# A nanobody at the surface of 5-formyltetrahydrofolate cyclo-ligase

The starting design was a 122-residue nanobody, modelled against a gammaproteobacterial 5-formyltetrahydrofolate cyclo-ligase mainly through CDR1 and CDR2. All structures and binding effects here are a prediction model's presumably reasonable guesses, not measurements.

Target: MNKAEARELISKGFKSLTASSKSYQEKVHLDFIKDHLEKKKFSHVASYMSLPHEVSTEKINKFLTDSKNHLYLPKINSKSNKLEFVLCNKKTKFRKNSLNILEPMSEETIELEKLNAVIVPLRAFNENFQRLGFGGGFYDKTFSGVTEPEFIGLAYEFQFIKKLILEDFDLKLDVVFTDKQLL

Starting nanobody: EVQLQASGGGLVQAGGSLRLSCAASGSISYIRSMAWYRQSPGKERELVAKSIFSSKDYADSVKGRFTISNDAAKNTVDLQMNSLKPEDTAVYYCNALIRSAGSRSVDADDVWGQGTQVTVSS

Predicted structure:
């Protein structure tokens, strides 16, 4: 399956989601993240601000701000086409960037190598844990040559496309949690 | 250190059933896939069944008779073997593609369990 076919298939999957399926996904992924961070003793975690056609991170981000963890969220550096990750808390204010994506107004950046984990948004992933992203290449460029963080994917089961043809230089995920089970 | 323990083998009459179980233990960070292989005397080890997420692959010789299932909470994979034939007689090995909890490598390790004998009498 090529990238264009995969993007269409995944769009249909997200359109078919019920409120019940979304609620279940949020519960399951929150539970997996809590357990995973505790077992790994991870406390510096990058996440993302989920859009409607992405796996929701809302409960995870709230958990990270309500606990002794440190939540980092991305800002786009438009000159480099790379992401910066900034510390966020309950008081952090947000504004939309030129891509209509909410960004934190915080200026407290973290060195990428000091992140314990990065929750990476994806459209699809294959059996080699290669991901299909949203086309900007921001995560791939940002984490090129950076191996210290664990790269975590959150997905619905339908986002797994076993034989999806992807390029080898793209960011690979270390683990993917689906809404059904960890494998 | 990560270990796989296979169990459930034995002697069974043709047409009978067995359930193999494989449990992963030790410092496990996550499991990417689990599989069952088998080896008959004088033959190479062959894939019997593989589970990765919702995808399940079977050798043609066992399709429709064998079912692989997993329990992520227990880090186990089972192989339900029905309608057994004398040709299914082999040592069965479980395999997992996993990452140790203490590993700094992003690559998963290929881990093998000890074999369990399955003998199907006519």
């Amino acid at each position: 399956m090529n990238k264009a076919e995969a993007r269409e298939l995944i769009s249909k999957g997200f359109k078919s989601l019920t409120a019940s399926s979304k609620s279940y996904q949020e519960k399951v992924h929150l539970d997996f993240i809590k357990d995973h961070l505790e077992k790994k003793k991870f406390s510096h975690v990058a996440s993302y601000m989920s859009l409607p056609h992405e796996v929701s991170t809302e409960k995870i981000n709230k958990f990270l701000t309500d606990s002794k963890n440190h939540l980092y969220l991305p800002k786009i550096n438009s000159k480099s086409n790379k992401l910066e990750f900034v510390l966020c808390n309950k008081k952090t204010k947000f504004r939309k960037n030129s891509l209509n994506i909410l960004e934190p107004m915080s200026e407290e950046t973290i060195e990428l190598e000091k992140l314990n984990a990065v929750i990476v948004p994806l459209r699809a992933f294959n059996e080699n844990f290669q991901r299909l992203g949203f086309g900007g290449g921001f995560y791939d460029k940002t984490f090129s040559g950076v191996t210290e963080p664990e790269f975590i994917g959150l997905a619905y089961e339908f986002q797994f496309i076993k034989k999806l043809i992807l390029e080898d230089f793209d960011l690979k995920l270390d683990v993917v949690f689906t809404d059904k089970q960890l494998l | 250190e990560v270990q796989l323990q296979a169990s459930g083998g034995g002697l069974v009459q043709a047409g009978g059933s067995l359930r193999l179980s494989c449990a992963a233990s030790g410092s496990i960070s996550y499991i990417r896939s689990m599989a069952w292989y088998r080896q008959s005397p004088g033959k190479e080890r062959e894939l019997v069944a593989k589970s990765i997420f919702s995808s399940k692959d079977y050798a043609d010789s066992v399709k429709g008779r064998f079912t692989i299932s997993n329990d992520a909470a227990k880090n186990t994979v089972d192989l339900q073997m029905n309608s057994l034939k004398p040709e299914d007689t082999a040592v069965y090995y479980c395999n997992a593609l996993i990452r140790s909890a203490g590993s700094r490598s992003v690559d998963a390790d290929d881990v093998w369990g000890q074999g369990t004998q399955v003998t199907v009498s006519s």

Numbering is sequential along each chain, with no antibody scheme. The binder's Y30, R32 and F53 gathered around target F129, while I31 and I52 leaned on surface nearby. Salt bridges joined binder D57 to target K162, and binder R99 to target D174. Each candidate carried mutations to the working design, the best so far, and replaced it only if predicted to do better.

## Where CDR1 and CDR2 meet the target

Y30V and I31V changed CDR1 residues that rested on the target, Y30 on F129 and V175 and I31 on L183. Here the mutations lowered predicted binding. No reliable pose emerged; valine may have been too short to reach these hydrophobic partners.

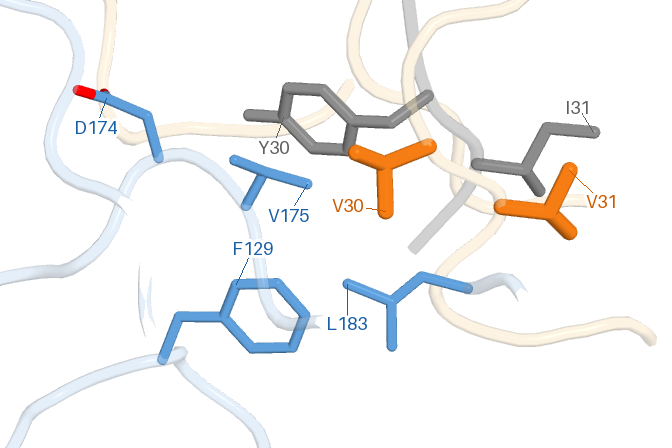
Y30V and I31V near F129, V175 and L183, with old side chains gray, new ones orange and target residues blue. These views use one predicted model apiece and draw its polar contacts as dashes; only those that persist from model to model count as bonds in the text.

Next came S54I and D57Y, replacing a serine whose backbone hydrogen-bonded to target E157 and the aspartate paired with target K162. In silico, affinity fell. The placement was uncertain, but tyrosine cannot supply aspartate's charge, a plausible cost.

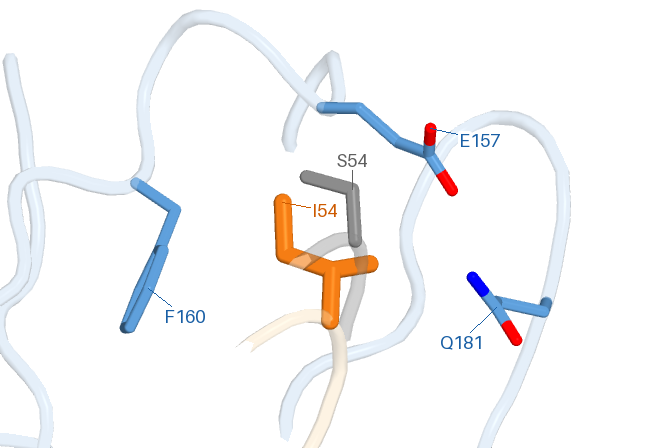
S54I beside target E157, F160 and Q181.

F53L and D57I altered that aspartate and the ring nestled among target F125, F129, F160 and T178. Afterwards, the binder was predicted to hold on more loosely than the working design. It had no dependable pose, and either the missing ring or the missing charge could have been responsible.

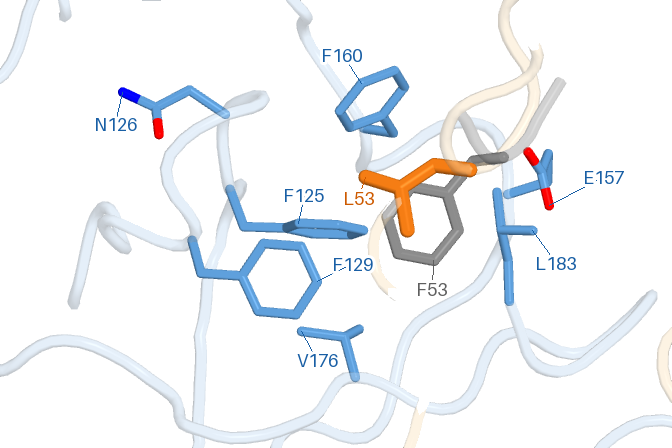
F53L, overlaid on the earlier pose, among target F125, F129 and F160.

R32G and I52N replaced the arginine lying against target F129 and the isoleucine against target E127 and F160. The variant performed worse in the model and could not be placed with confidence. Both mutations removed nonpolar surface, which probably mattered beside aromatic rings.

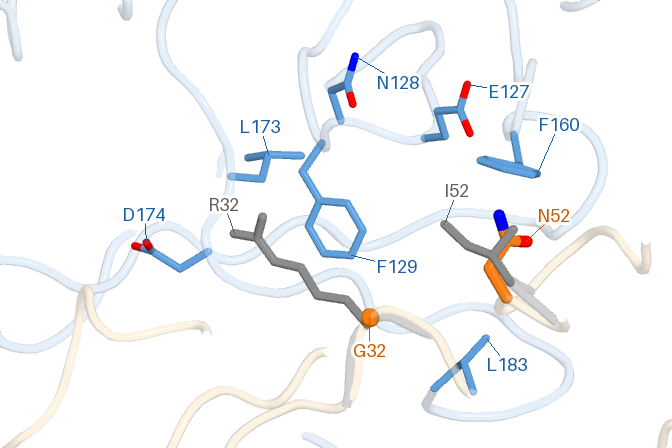
I52N and R32G, overlaid on the earlier pose, near target E127, F129 and F160.

S29E changed a serine that grazed target H36 and K40, and S54Y the one beside target E157. The computed affinity trailed the working design's. The pose was unresolved, though as with isoleucine, position 54 may have lacked room for a bulky residue.

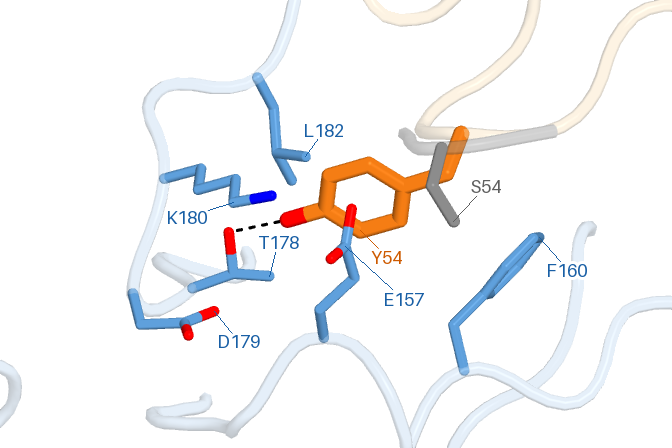
S54Y near target E157, F160 and T178.

## Around target F129 and D174

R32L and R99N exchanged the arginines that met target F129 and D174, respectively. This variant was expected to lose affinity. No clear arrangement appeared, but a neutral asparagine could not have kept the salt bridge.

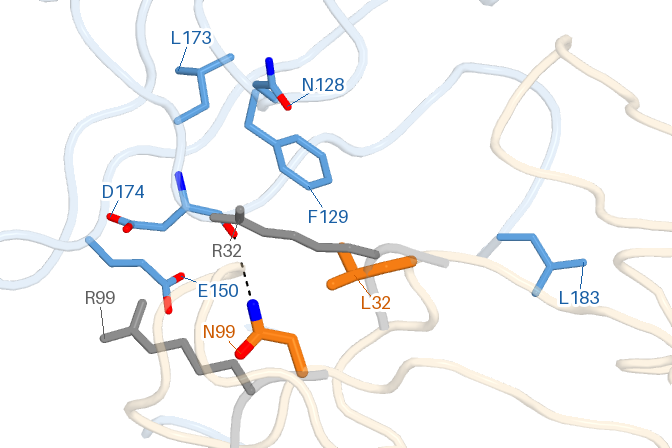
R99N and R32L near target F129, E150 and D174.

S33N, at a position without steady target contact, came with R99F at the salt bridge to target D174. Here predicted binding dropped. The complex was poorly defined; again, the binder may have missed a positive charge facing acidic surface.

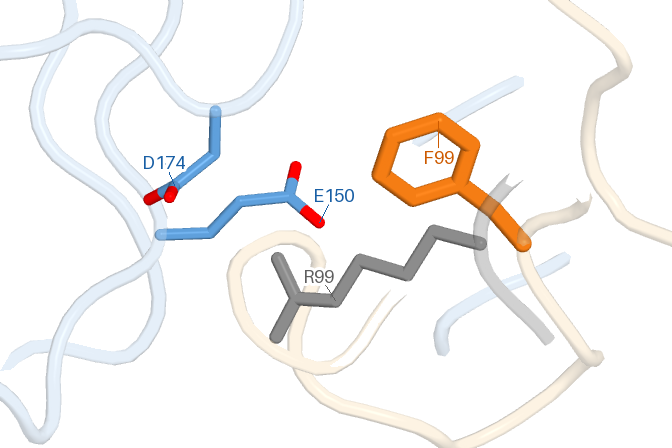
R99F near target E150 and D174.

Y30H and R32I changed both CDR1 residues touching target F129. In silico, they reduced affinity. No trustworthy pose was found, though a smaller, more polar ring and a short branched chain might cover that phenylalanine less well.

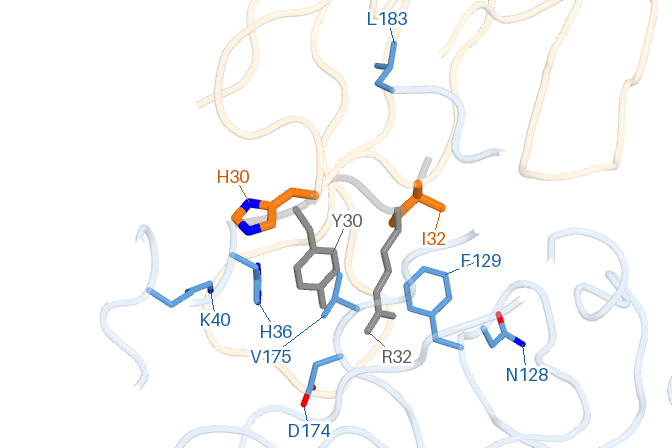
Y30H and R32I around target F129 and V175.

I52R replaced the contact with target E127 and F160, and S55G the serine hydrogen-bonded to target K162. After these mutations, the modelled grip loosened. The orientation was uncertain, but glycine has no hydroxyl to offer, and arginine may have sat poorly against the target's F160.

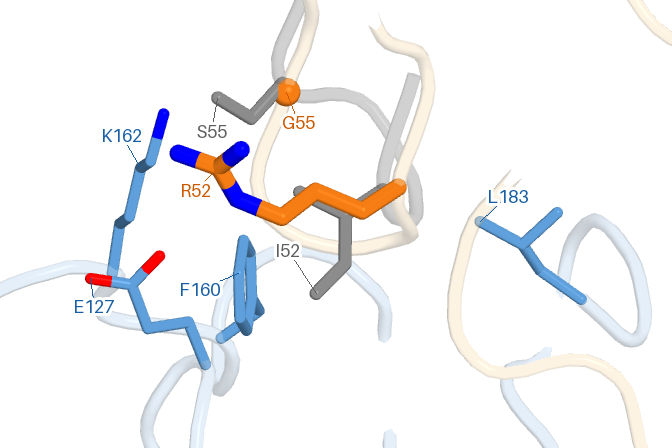
I52R and S55G, overlaid on the earlier pose, near target E127, F160 and K162.

Y30K and R32M returned to the residues flanking target F129. Against the target, this variant was predicted to perform worse. It had no settled pose; a flexible, charged lysine was perhaps a poor substitute for a flat ring.

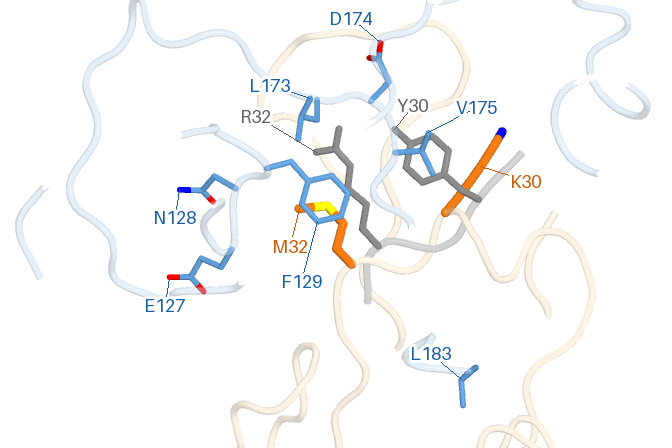
Y30K and R32M near target E127, F129 and V175.

## CDR3 and its neighbouring loops

I52L reshaped the side chain against target E127 and F160, while V106N changed a CDR3 valine that brushed target D174. The predicted affinity exceeded that of the start, and this became the working design. L52 kept the same partners, and N106 hydrogen-bonded to target K172. The binder also shifted, bringing S29 against target F177 and Y30 into a hydrogen bond with target K40. Retaining a hydrophobe while adding a polar contact probably helped, though neither mutation was tested alone.

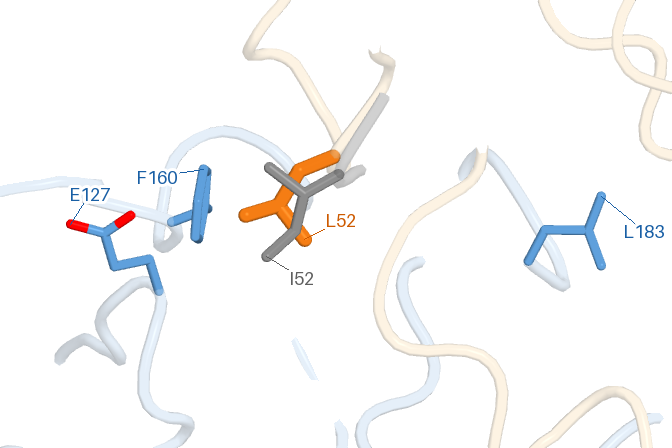
I52L beside target E127 and F160.

I98L and S100P changed CDR3 residues with no lasting target contact. The variant was expected to lose affinity. Neither new residue engaged the target, yet binder Y30 lost its hydrogen bonds to target K40 and E150, suggesting an indirect effect through loop shape.

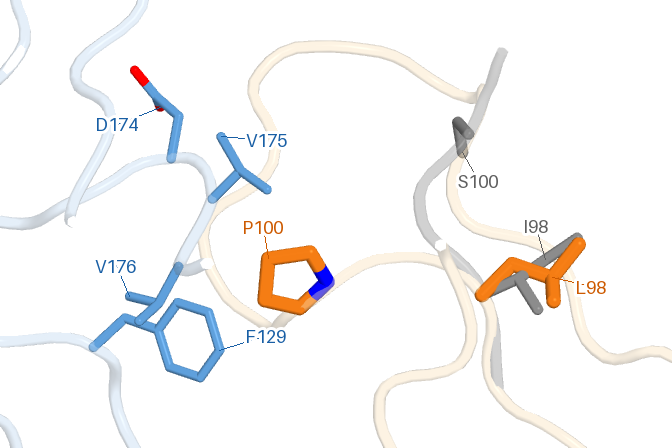
S100P and I98L, with the old binder overlaid on the new pose, near target F129, D174 and V175.

I28Y and M34W enlarged residues that both leaned on target L183. Here predicted binding fell sharply. No credible pose remained, possibly because the large rings crowded the target's C-terminus or disturbed CDR1 itself.

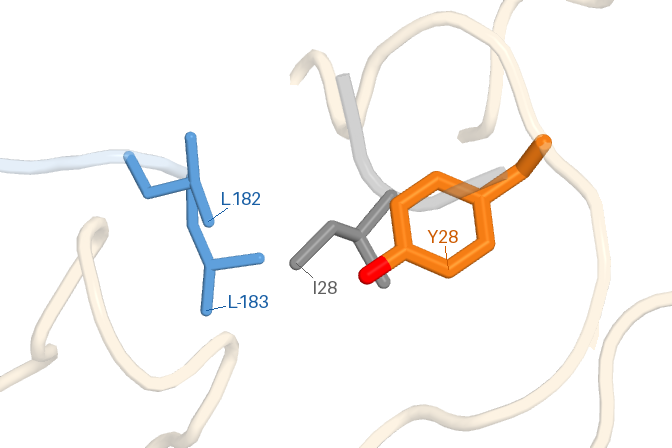
I28Y, overlaid on the earlier pose, beside target L182 and L183.

R32K and M34L were conservative changes at the contacts with target F129 and L183. In silico, affinity declined. K32 stayed on target F129, L34 moved to target L182, and binder S27 gained a hydrogen bond to target K39. Binder Y30, however, lost its bonds to target K40 and E150, which may have outweighed the gains.

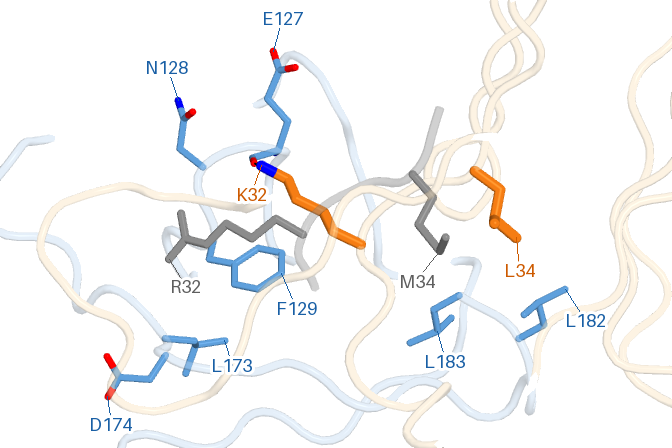
R32K and M34L near target F129, L182 and L183.

## The rim from target K40 to D174

S100P was tried with A108Y, both at positions lacking steady target contact. After these mutations, the binder was predicted to hold on far more tightly, and it became the working design. Y108 hydrogen-bonded to the backbone of target D174, while P100 only skimmed target K40. The pose shifted: binder Y30 left target K40 and S29 left target F177, but the backbones of I28 and S29 bonded to target K39 and H36. Since S100P had also appeared in a weaker candidate, the tyrosine's reach is the likelier explanation, though the pair may have cooperated.

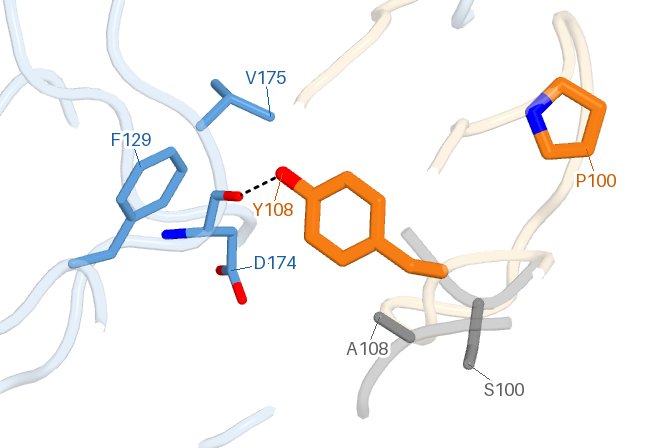
A108Y and S100P, with the old binder overlaid on the new pose, near target F129, D174 and V175.

R32N and N106S shortened residues that by then hydrogen-bonded to the target backbone, R32 at E127 while covering F129, and N106 at T147. The variant performed far worse in the model. N32 merely brushed target L182, S106 lost steady contact, and the binder moved, breaking the CDR1 bonds to target K39 and H36. Both replacements were probably too short to anchor it.

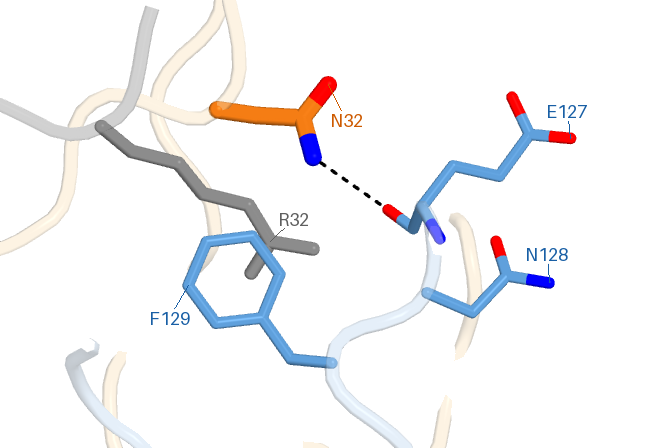
R32N near target E127, N128 and F129.

S29Q changed the serine against target H36 and K40. Y30M accompanied it, replacing a ring that lay across target F129 and V175 to F177 and hydrogen-bonded to the V176 backbone. The computed affinity trailed the working design's by a wide margin. Q29 made only glancing contact, M30 touched just target F177 and Q181, and binder I28 lost its bond to target K39. New CDR3 bonds to target D174 apparently could not compensate for the loosened CDR1.

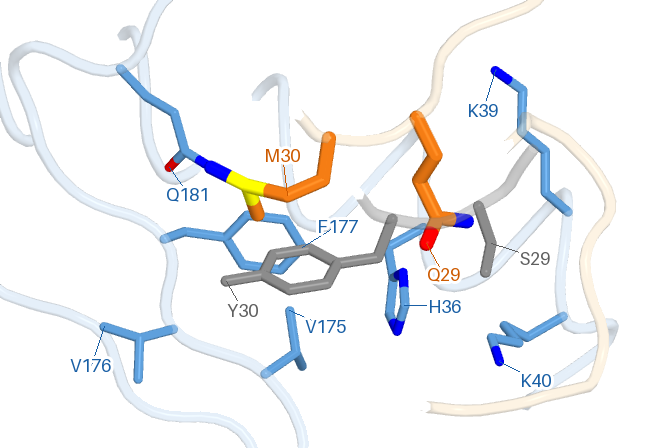
Y30M and S29Q near target H36, K40, V176 and F177.

G102D replaced a glycine bonded backbone to backbone with target K39, and N106H the asparagine bonded to the backbone of target T147. The variant was predicted to gain affinity and was kept. D102 had no steady contact, but H106 preserved the T147 bond, added one to target D174 and rested against both. A ring that offers both surface and hydrogen bonds seems the likelier contributor, although it was not tested alone.

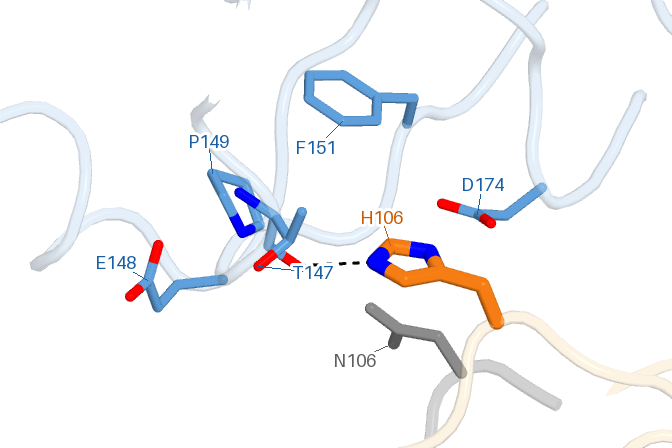
N106H near target T147, P149 and D174.

## What this surface asks of a binder

That candidate was the best overall, with a confidently modelled interface and far better predicted binding than the start. It carried I52L, S100P, G102D, V106H and A108Y.

Final nanobody: EVQLQASGGGLVQAGGSLRLSCAASGSISYIRSMAWYRQSPGKERELVAKSLFSSKDYADSVKGRFTISNDAAKNTVDLQMNSLKPEDTAVYYCNALIRPADSRSHDYDDVWGQGTQVTVSS

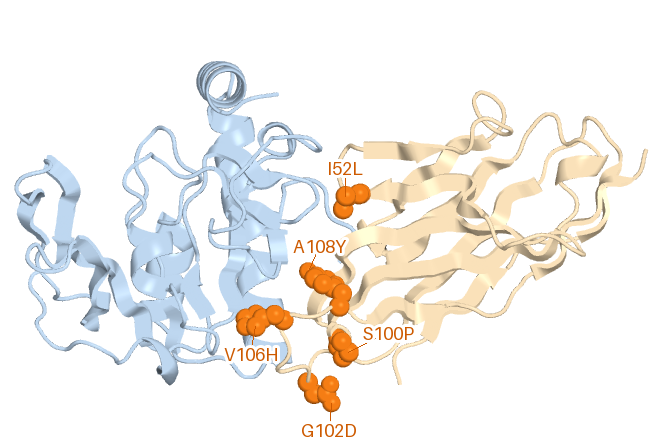
The final complex, with the target pale blue, the binder pale orange and side chains that differ from the start as orange spheres.

Mutations came in pairs, so preferences at single positions remain inferences. The predictions favor an aromatic core on the binder: Y30 across target F129 and V175 to F177, and F53 among target F125, F129 and F160. Beside it they favor a long arginine at 32, reaching the target's E127 backbone, and an aliphatic residue at 52.

Around that core, the models favor small serines at binder positions 29, 54 and 55, aspartate at 57 for target K162, and arginine at 99, which ended up paired with target E150. Aliphatic I28, I31 and M34 suited the target's terminal leucines. In CDR3, hydrogen-bonding rings at 106 and 108 suited the edge formed by target T147 and D174.

The predictions argue against giving up the core rings, shortening R32, removing the salt-bridging charges, or adding bulk at binder positions 28, 34 and 54.